A methionine in a loop of the target, the archaeal 50S ribosomal protein L18e, lay among the hydrophobic side chains of a 93-residue starting minibinder. Every structure and binding effect described here was computed, not measured.

Target sequence: MEKMKHGPENIQTLKLVTKLNKKKGLWRRVSEILCASRRRRPEMNVGRLARVTKAGDIAVLPGKLLSGGEIGHAVTIGCMGASAAAKKKVEAAKGKVVALAVLFEKHADGKGVRLLK

Starting binder: HHMTREELEKLSDKELEKELDKVMDEAMMQILAMQLKLVKKGSKDSIAAAEKLFNVGSAYEDRADELEKSGDREGMIELIQVMQKMIDFLKAQ

That methionine, Met80, met the binder's Met29 and Leu32 from helix 2 and Phe54 from helix 3. Each step edited the running best and was compared with it.

Step 1, M29Q with A33K, was predicted to weaken binding. In helix 2, Gln29 kept the methionine's contact with target Thr13 but lost Met80. Lys33 hydrogen-bonded to target Gln12, apparently too little compensation for the lost hydrophobic packing.

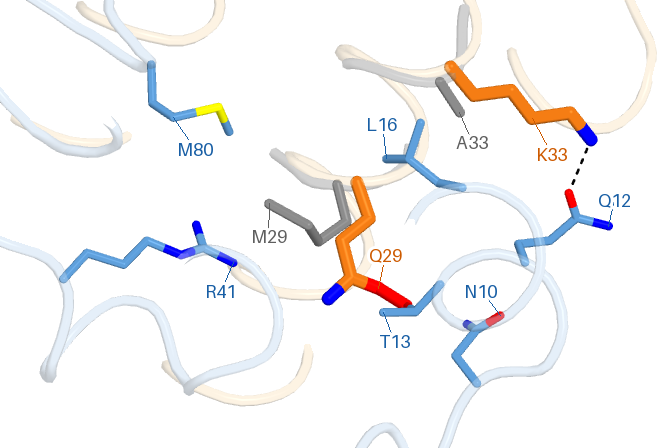
M29Q and A33K near target Gln12, Thr13 and Met80, with old side chains gray, new ones orange and target residues blue. Throughout, dashed lines are the polar contacts of just the one model drawn; the discussion ignores those that don't recur across predictions.

In step 2, F54Y and E61I were predicted to be severely damaging. Phe54 had rested against target Cys79 to Gly81 and Val97 to Ala99, a largely nonpolar patch, while Glu61 only grazed target Lys64. The variant could not be placed reliably, leaving no contacts to interpret.

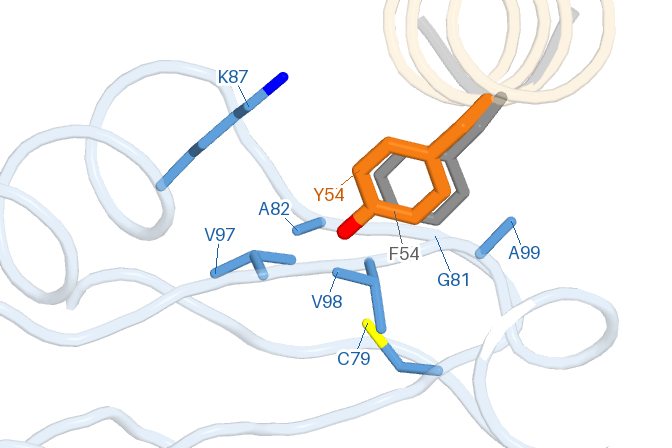
F54Y laid onto the earlier pose, near target Cys79, Gly81 and Val97 to Ala99.

With E61M and R63K, step 3 was predicted to bind better and became the running best. In helix 3, Met61 packed against target Lys64, probably using the lysine's hydrocarbon stem. Position 63 had no lasting target contact either way, making Met61 the likelier contributor.

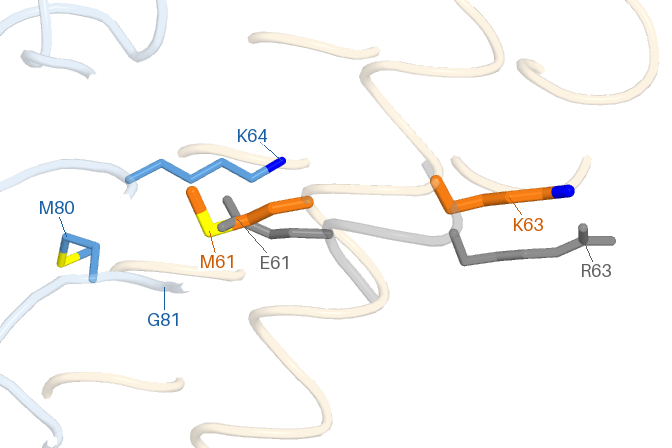
E61M and R63K near target Lys64, Met80 and Gly81.

Step 4 combined E26D, Q35E, D62E and D65S, which were expected to enhance affinity and were carried forward. Both aspartates gave up salt bridges to target Lys64, but the longer Glu62 reached target Ser83 and hydrogen-bonded to the Ala84 backbone. Ser65 removed a negative charge near target Glu43, plausibly easing repulsion. Asp26 let go of target Asn10, and position 35 stayed in marginal contact. No edit could be credited alone.

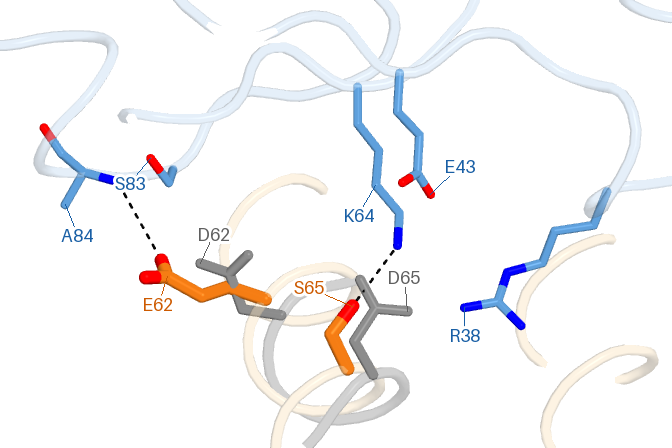
D62E and D65S near target Glu43, Lys64, Ser83 and Ala84.

E35Y and S65G, in step 5, were predicted to weaken binding greatly. Glu35 had only brushed target Ala99 and Ala101, and Ser65 had brushed target Lys64. No reliable pose emerged. Tyrosine may have crowded the interface, or glycine loosened helix 3.

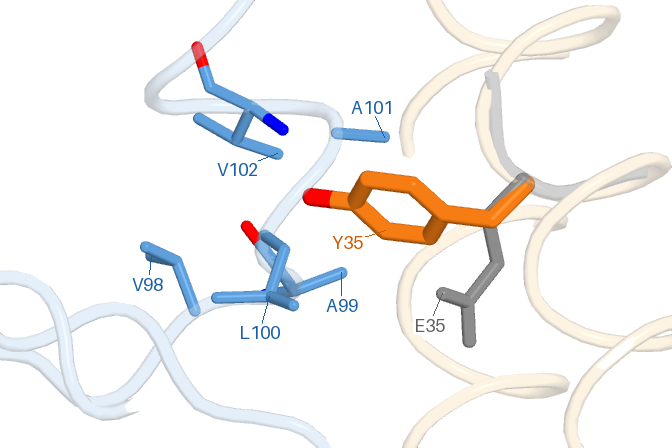
E35Y laid onto the earlier pose, near target Val98 to Val102.

Step 6, Q30E with K40E, was predicted to be advantageous and gave a new running best. In helix 2, Glu30 traded packing on target Gln12 for a hydrogen bond to Thr13. Lys40 had lain against target Glu105, whereas Glu40 formed a salt bridge with target Lys19. Binder Glu51 also gained contacts with target Val98 and the Ala99 backbone, so the benefit may have extended beyond the edited sites.

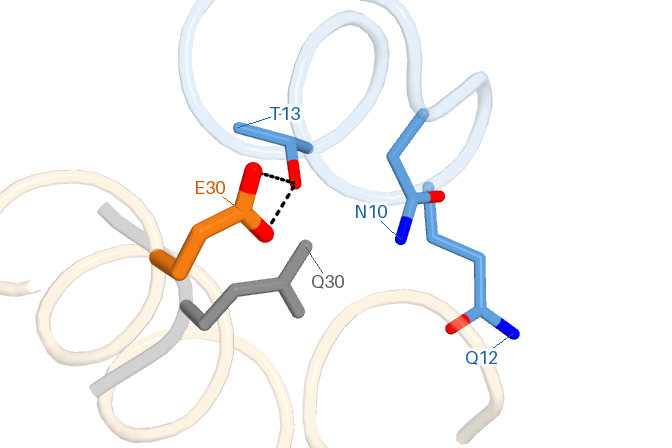
Q30E near target Asn10, Gln12 and Thr13.

For step 7, E30Q and A33L were predicted to be tolerated, without gain, and were not kept. Gln30 lost the bond to target Thr13, while Leu33 extended alanine's contact with target Leu16 to Gln12 and Lys15. The effects may have cancelled.

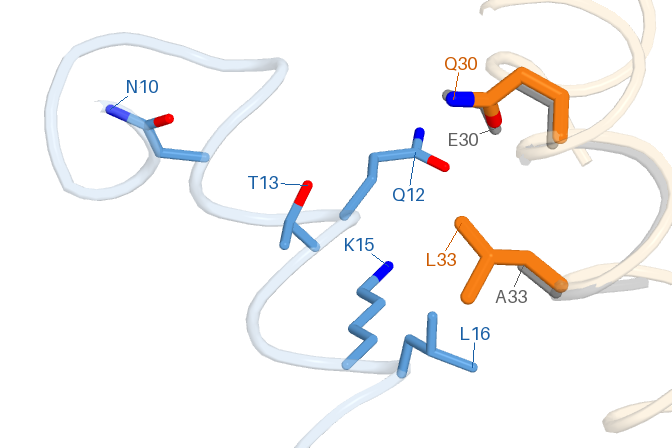
A33L and E30Q near target Gln12, Thr13, Lys15 and Leu16.

Step 8 introduced A33K and S58R and was predicted to bind worse. Arg58, in helix 3, retained serine's hydrogen bond to the target Ala82 backbone but brought positive charge close to target Lys87. Lys33 added packing on target Gln12, yet binder Leu32 and Phe54 lost touch with target Leu100 and Gly81, respectively. Repulsion and crowding were both plausible.

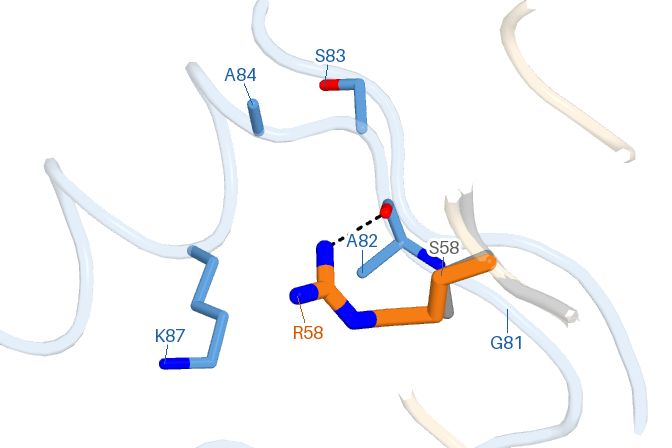
S58R near target Gly81 to Ala84 and Lys87.

A large loss of affinity was expected from D21Q, D25Q, F54L and E62S in step 9. The smaller Leu54 reached only target Val98 and Ala99, leaving much of the ring's patch uncovered. Gln25 lost the salt bridge to target Arg41, and Ser62 exchanged target Ser83 and Ala84 for a hydrogen bond to Lys64. Position 21 stayed out of steady contact.

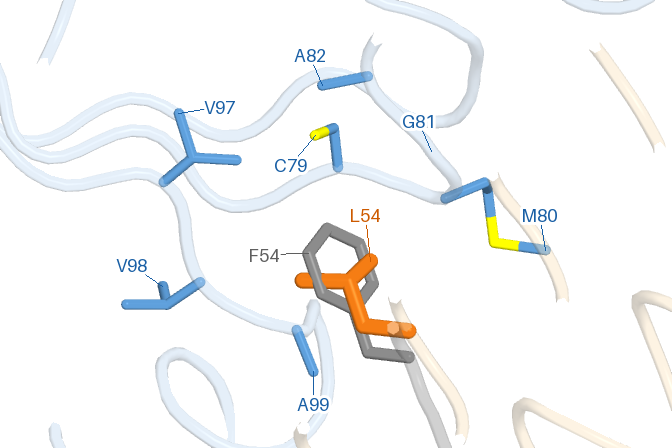
F54L near target Cys79 to Ala82 and Val97 to Ala99.

In step 10, E35K and Q93Y were predicted to be highly damaging. Glu35 had sat at the edge of target Ala99 and Ala101, and the backbone of the terminal Gln93 had bonded to target Gln12. With no dependable pose, the cause remained unclear.

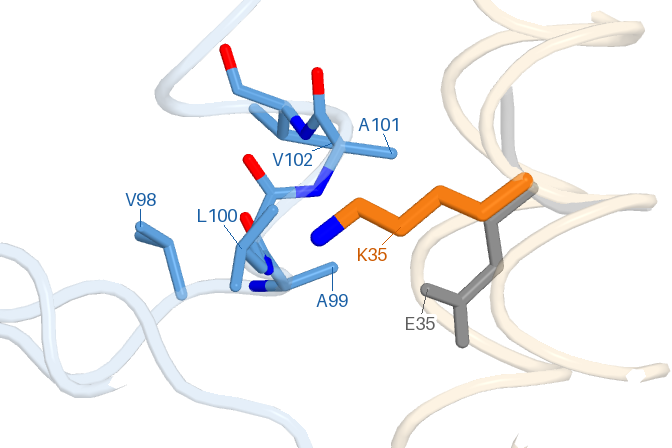
E35K laid onto the earlier pose, near target Val98 to Val102.

Step 11, carrying D26G, E30R, E51D and F54Y, was predicted to bind far worse. Asp51, apparently too short, lost glutamate's hold on target Val98, Val102 and the Ala99 backbone. Tyr54 lost target Cys79, Met80 and Val97, suggesting that its hydroxyl fitted poorly. Arg30 dropped the bond to target Thr13, and Gly26, like the aspartate, made no steady contact.

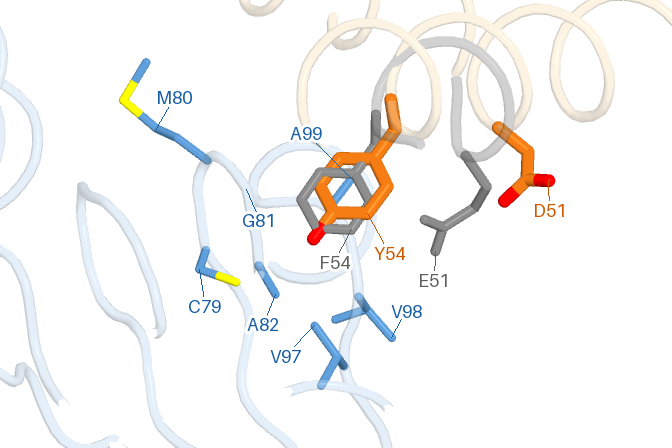
F54Y and E51D near target Cys79 to Ala82 and Val97 to Ala99.

K22R, A33M, E51K and F54Y, in step 12, were expected to reduce affinity sharply. The pose shifted, and Lys51 made none of glutamate's contacts, although Tyr54 kept most of the ring's patch. Arg22 only skimmed target Arg38, where lysine had packed, and Met33 added target Lys15. Length alone seemed insufficient at position 51.

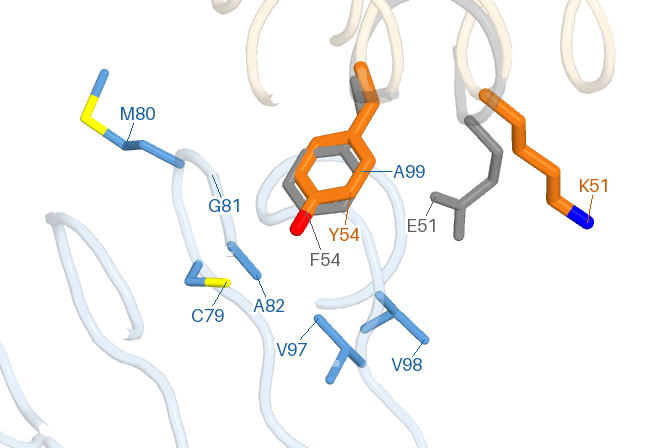
F54Y and E51K near target Cys79 to Ala82 and Val97 to Ala99.

Step 13 paired E35L with E62R and was predicted to weaken binding severely. No trustworthy pose was found. Arginine replaced the glutamate bonded to the target Ala84 backbone and may have been repelled by target Lys64. Glu35 touched the target so lightly that its contacts offered no explanation.

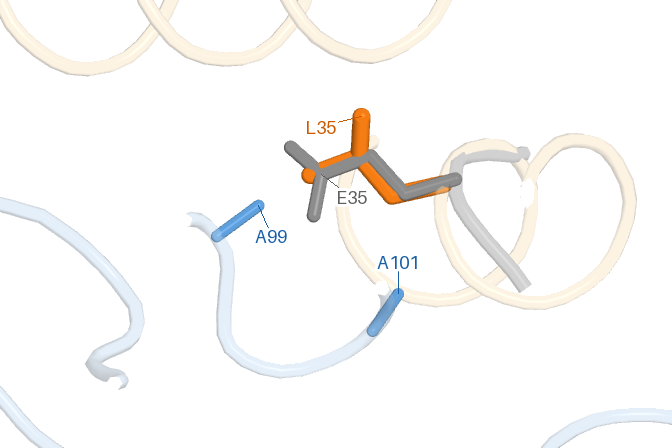
E35L laid onto the earlier pose, near target Ala99 and Ala101.

D21S and M61S, in step 14, were predicted to leave binding about the same and were not kept. Met61 had packed on target Lys64, Gly81 and Ala82, while Ser61 hydrogen-bonded to Lys64, perhaps an even exchange. Position 21 still made no steady contact.

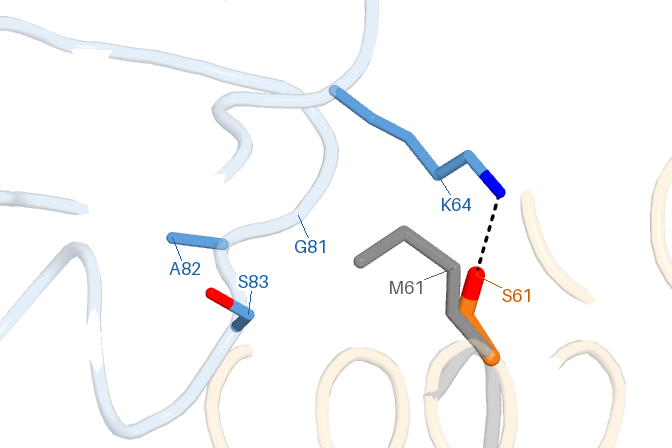
M61S near target Lys64 and Gly81 to Ser83.

With F54Y and M61E, step 15 was predicted to bind much worse. Tyr54 hydrogen-bonded to the target Cys79 backbone but lost Met80, as did binder Met28. Glu61 left its former partners for a salt bridge with target Arg38, and binder Asp21 paired with target Arg38 and Arg39. The new polar contacts apparently could not replace the packing.

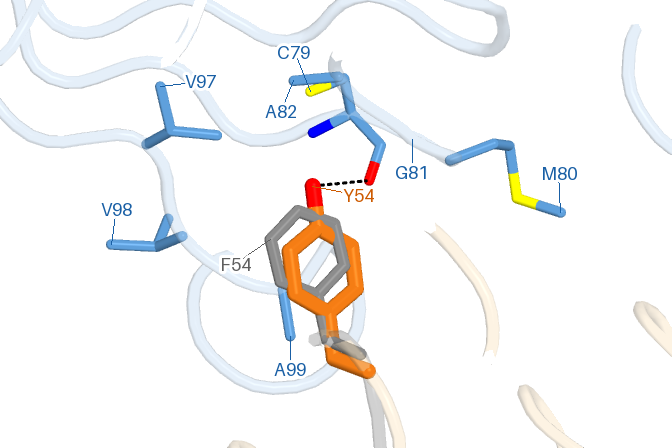
F54Y near target Cys79 to Ala82 and Val97 to Ala99.

In step 16, K22W and N55L were predicted to be tolerated but no better, and were not kept. Trp22 moved from target Arg38 to His6 and Arg39, and Leu55 replaced a hydrogen bond to target Lys87 with packing. Both positions seemed to accommodate different chemistry.

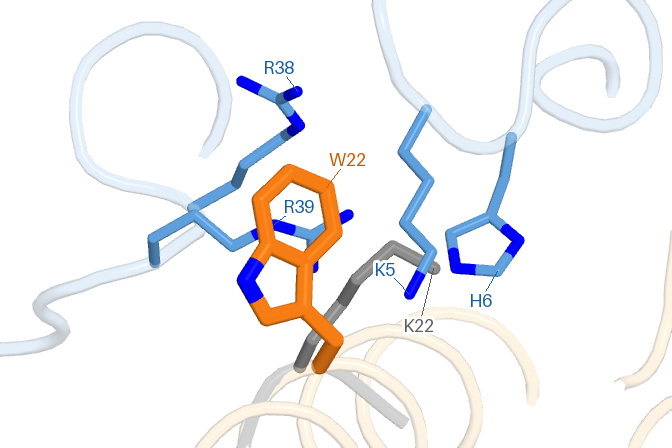
K22W near target Lys5, His6, Arg38 and Arg39.

The overall best came from step 6 and carried E26D, Q30E, Q35E, K40E, E61M, D62E, R63K and D65S. It was predicted to bind far better than the start, with a confidently modelled interface.

Final binder: HHMTREELEKLSDKELEKELDKVMDDAMMEILAMELKLVEKGSKDSIAAAEKLFNVGSAYMEKASELEKSGDREGMIELIQVMQKMIDFLKAQ

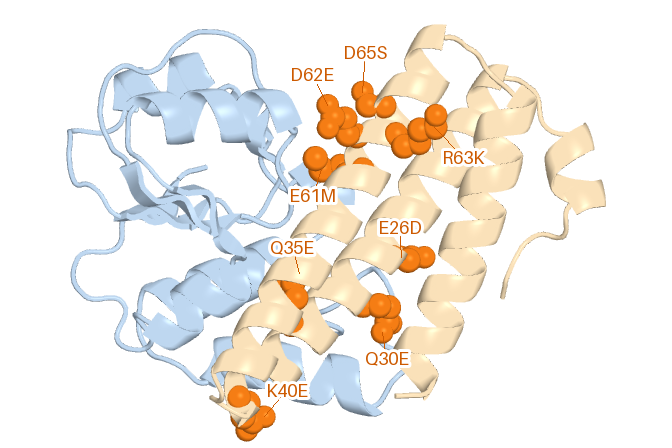
The final complex, with the target pale blue, the binder pale orange and side chains that differ from the start as orange spheres.

The predictions favored a hydrophobic center, with binder Phe54 across target Cys79 to Gly81 and Val97 to Ala99, Met28 and Leu32 on target Met80, and Leu36 and Val39 against target Ala101 and its neighbors. Around it they favored acidic side chains: Asp25 at target Arg41, Glu40 at target Lys19, and glutamates at 51 and 62, long enough to reach the target backbone. Position 58 suited a small hydrogen-bonding residue. Position 61 accepted methionine or serine, 33 alanine or leucine, and Glu30's bond to target Thr13 appeared dispensable.

The predictions disfavored tyrosine or leucine at 54, aspartate or lysine at 51, tyrosine, lysine or leucine at 35, lysine at 33, and arginine at 58 or 62 near the target's lysines. Each was tested alongside other edits, so the warnings that recurred were the strongest.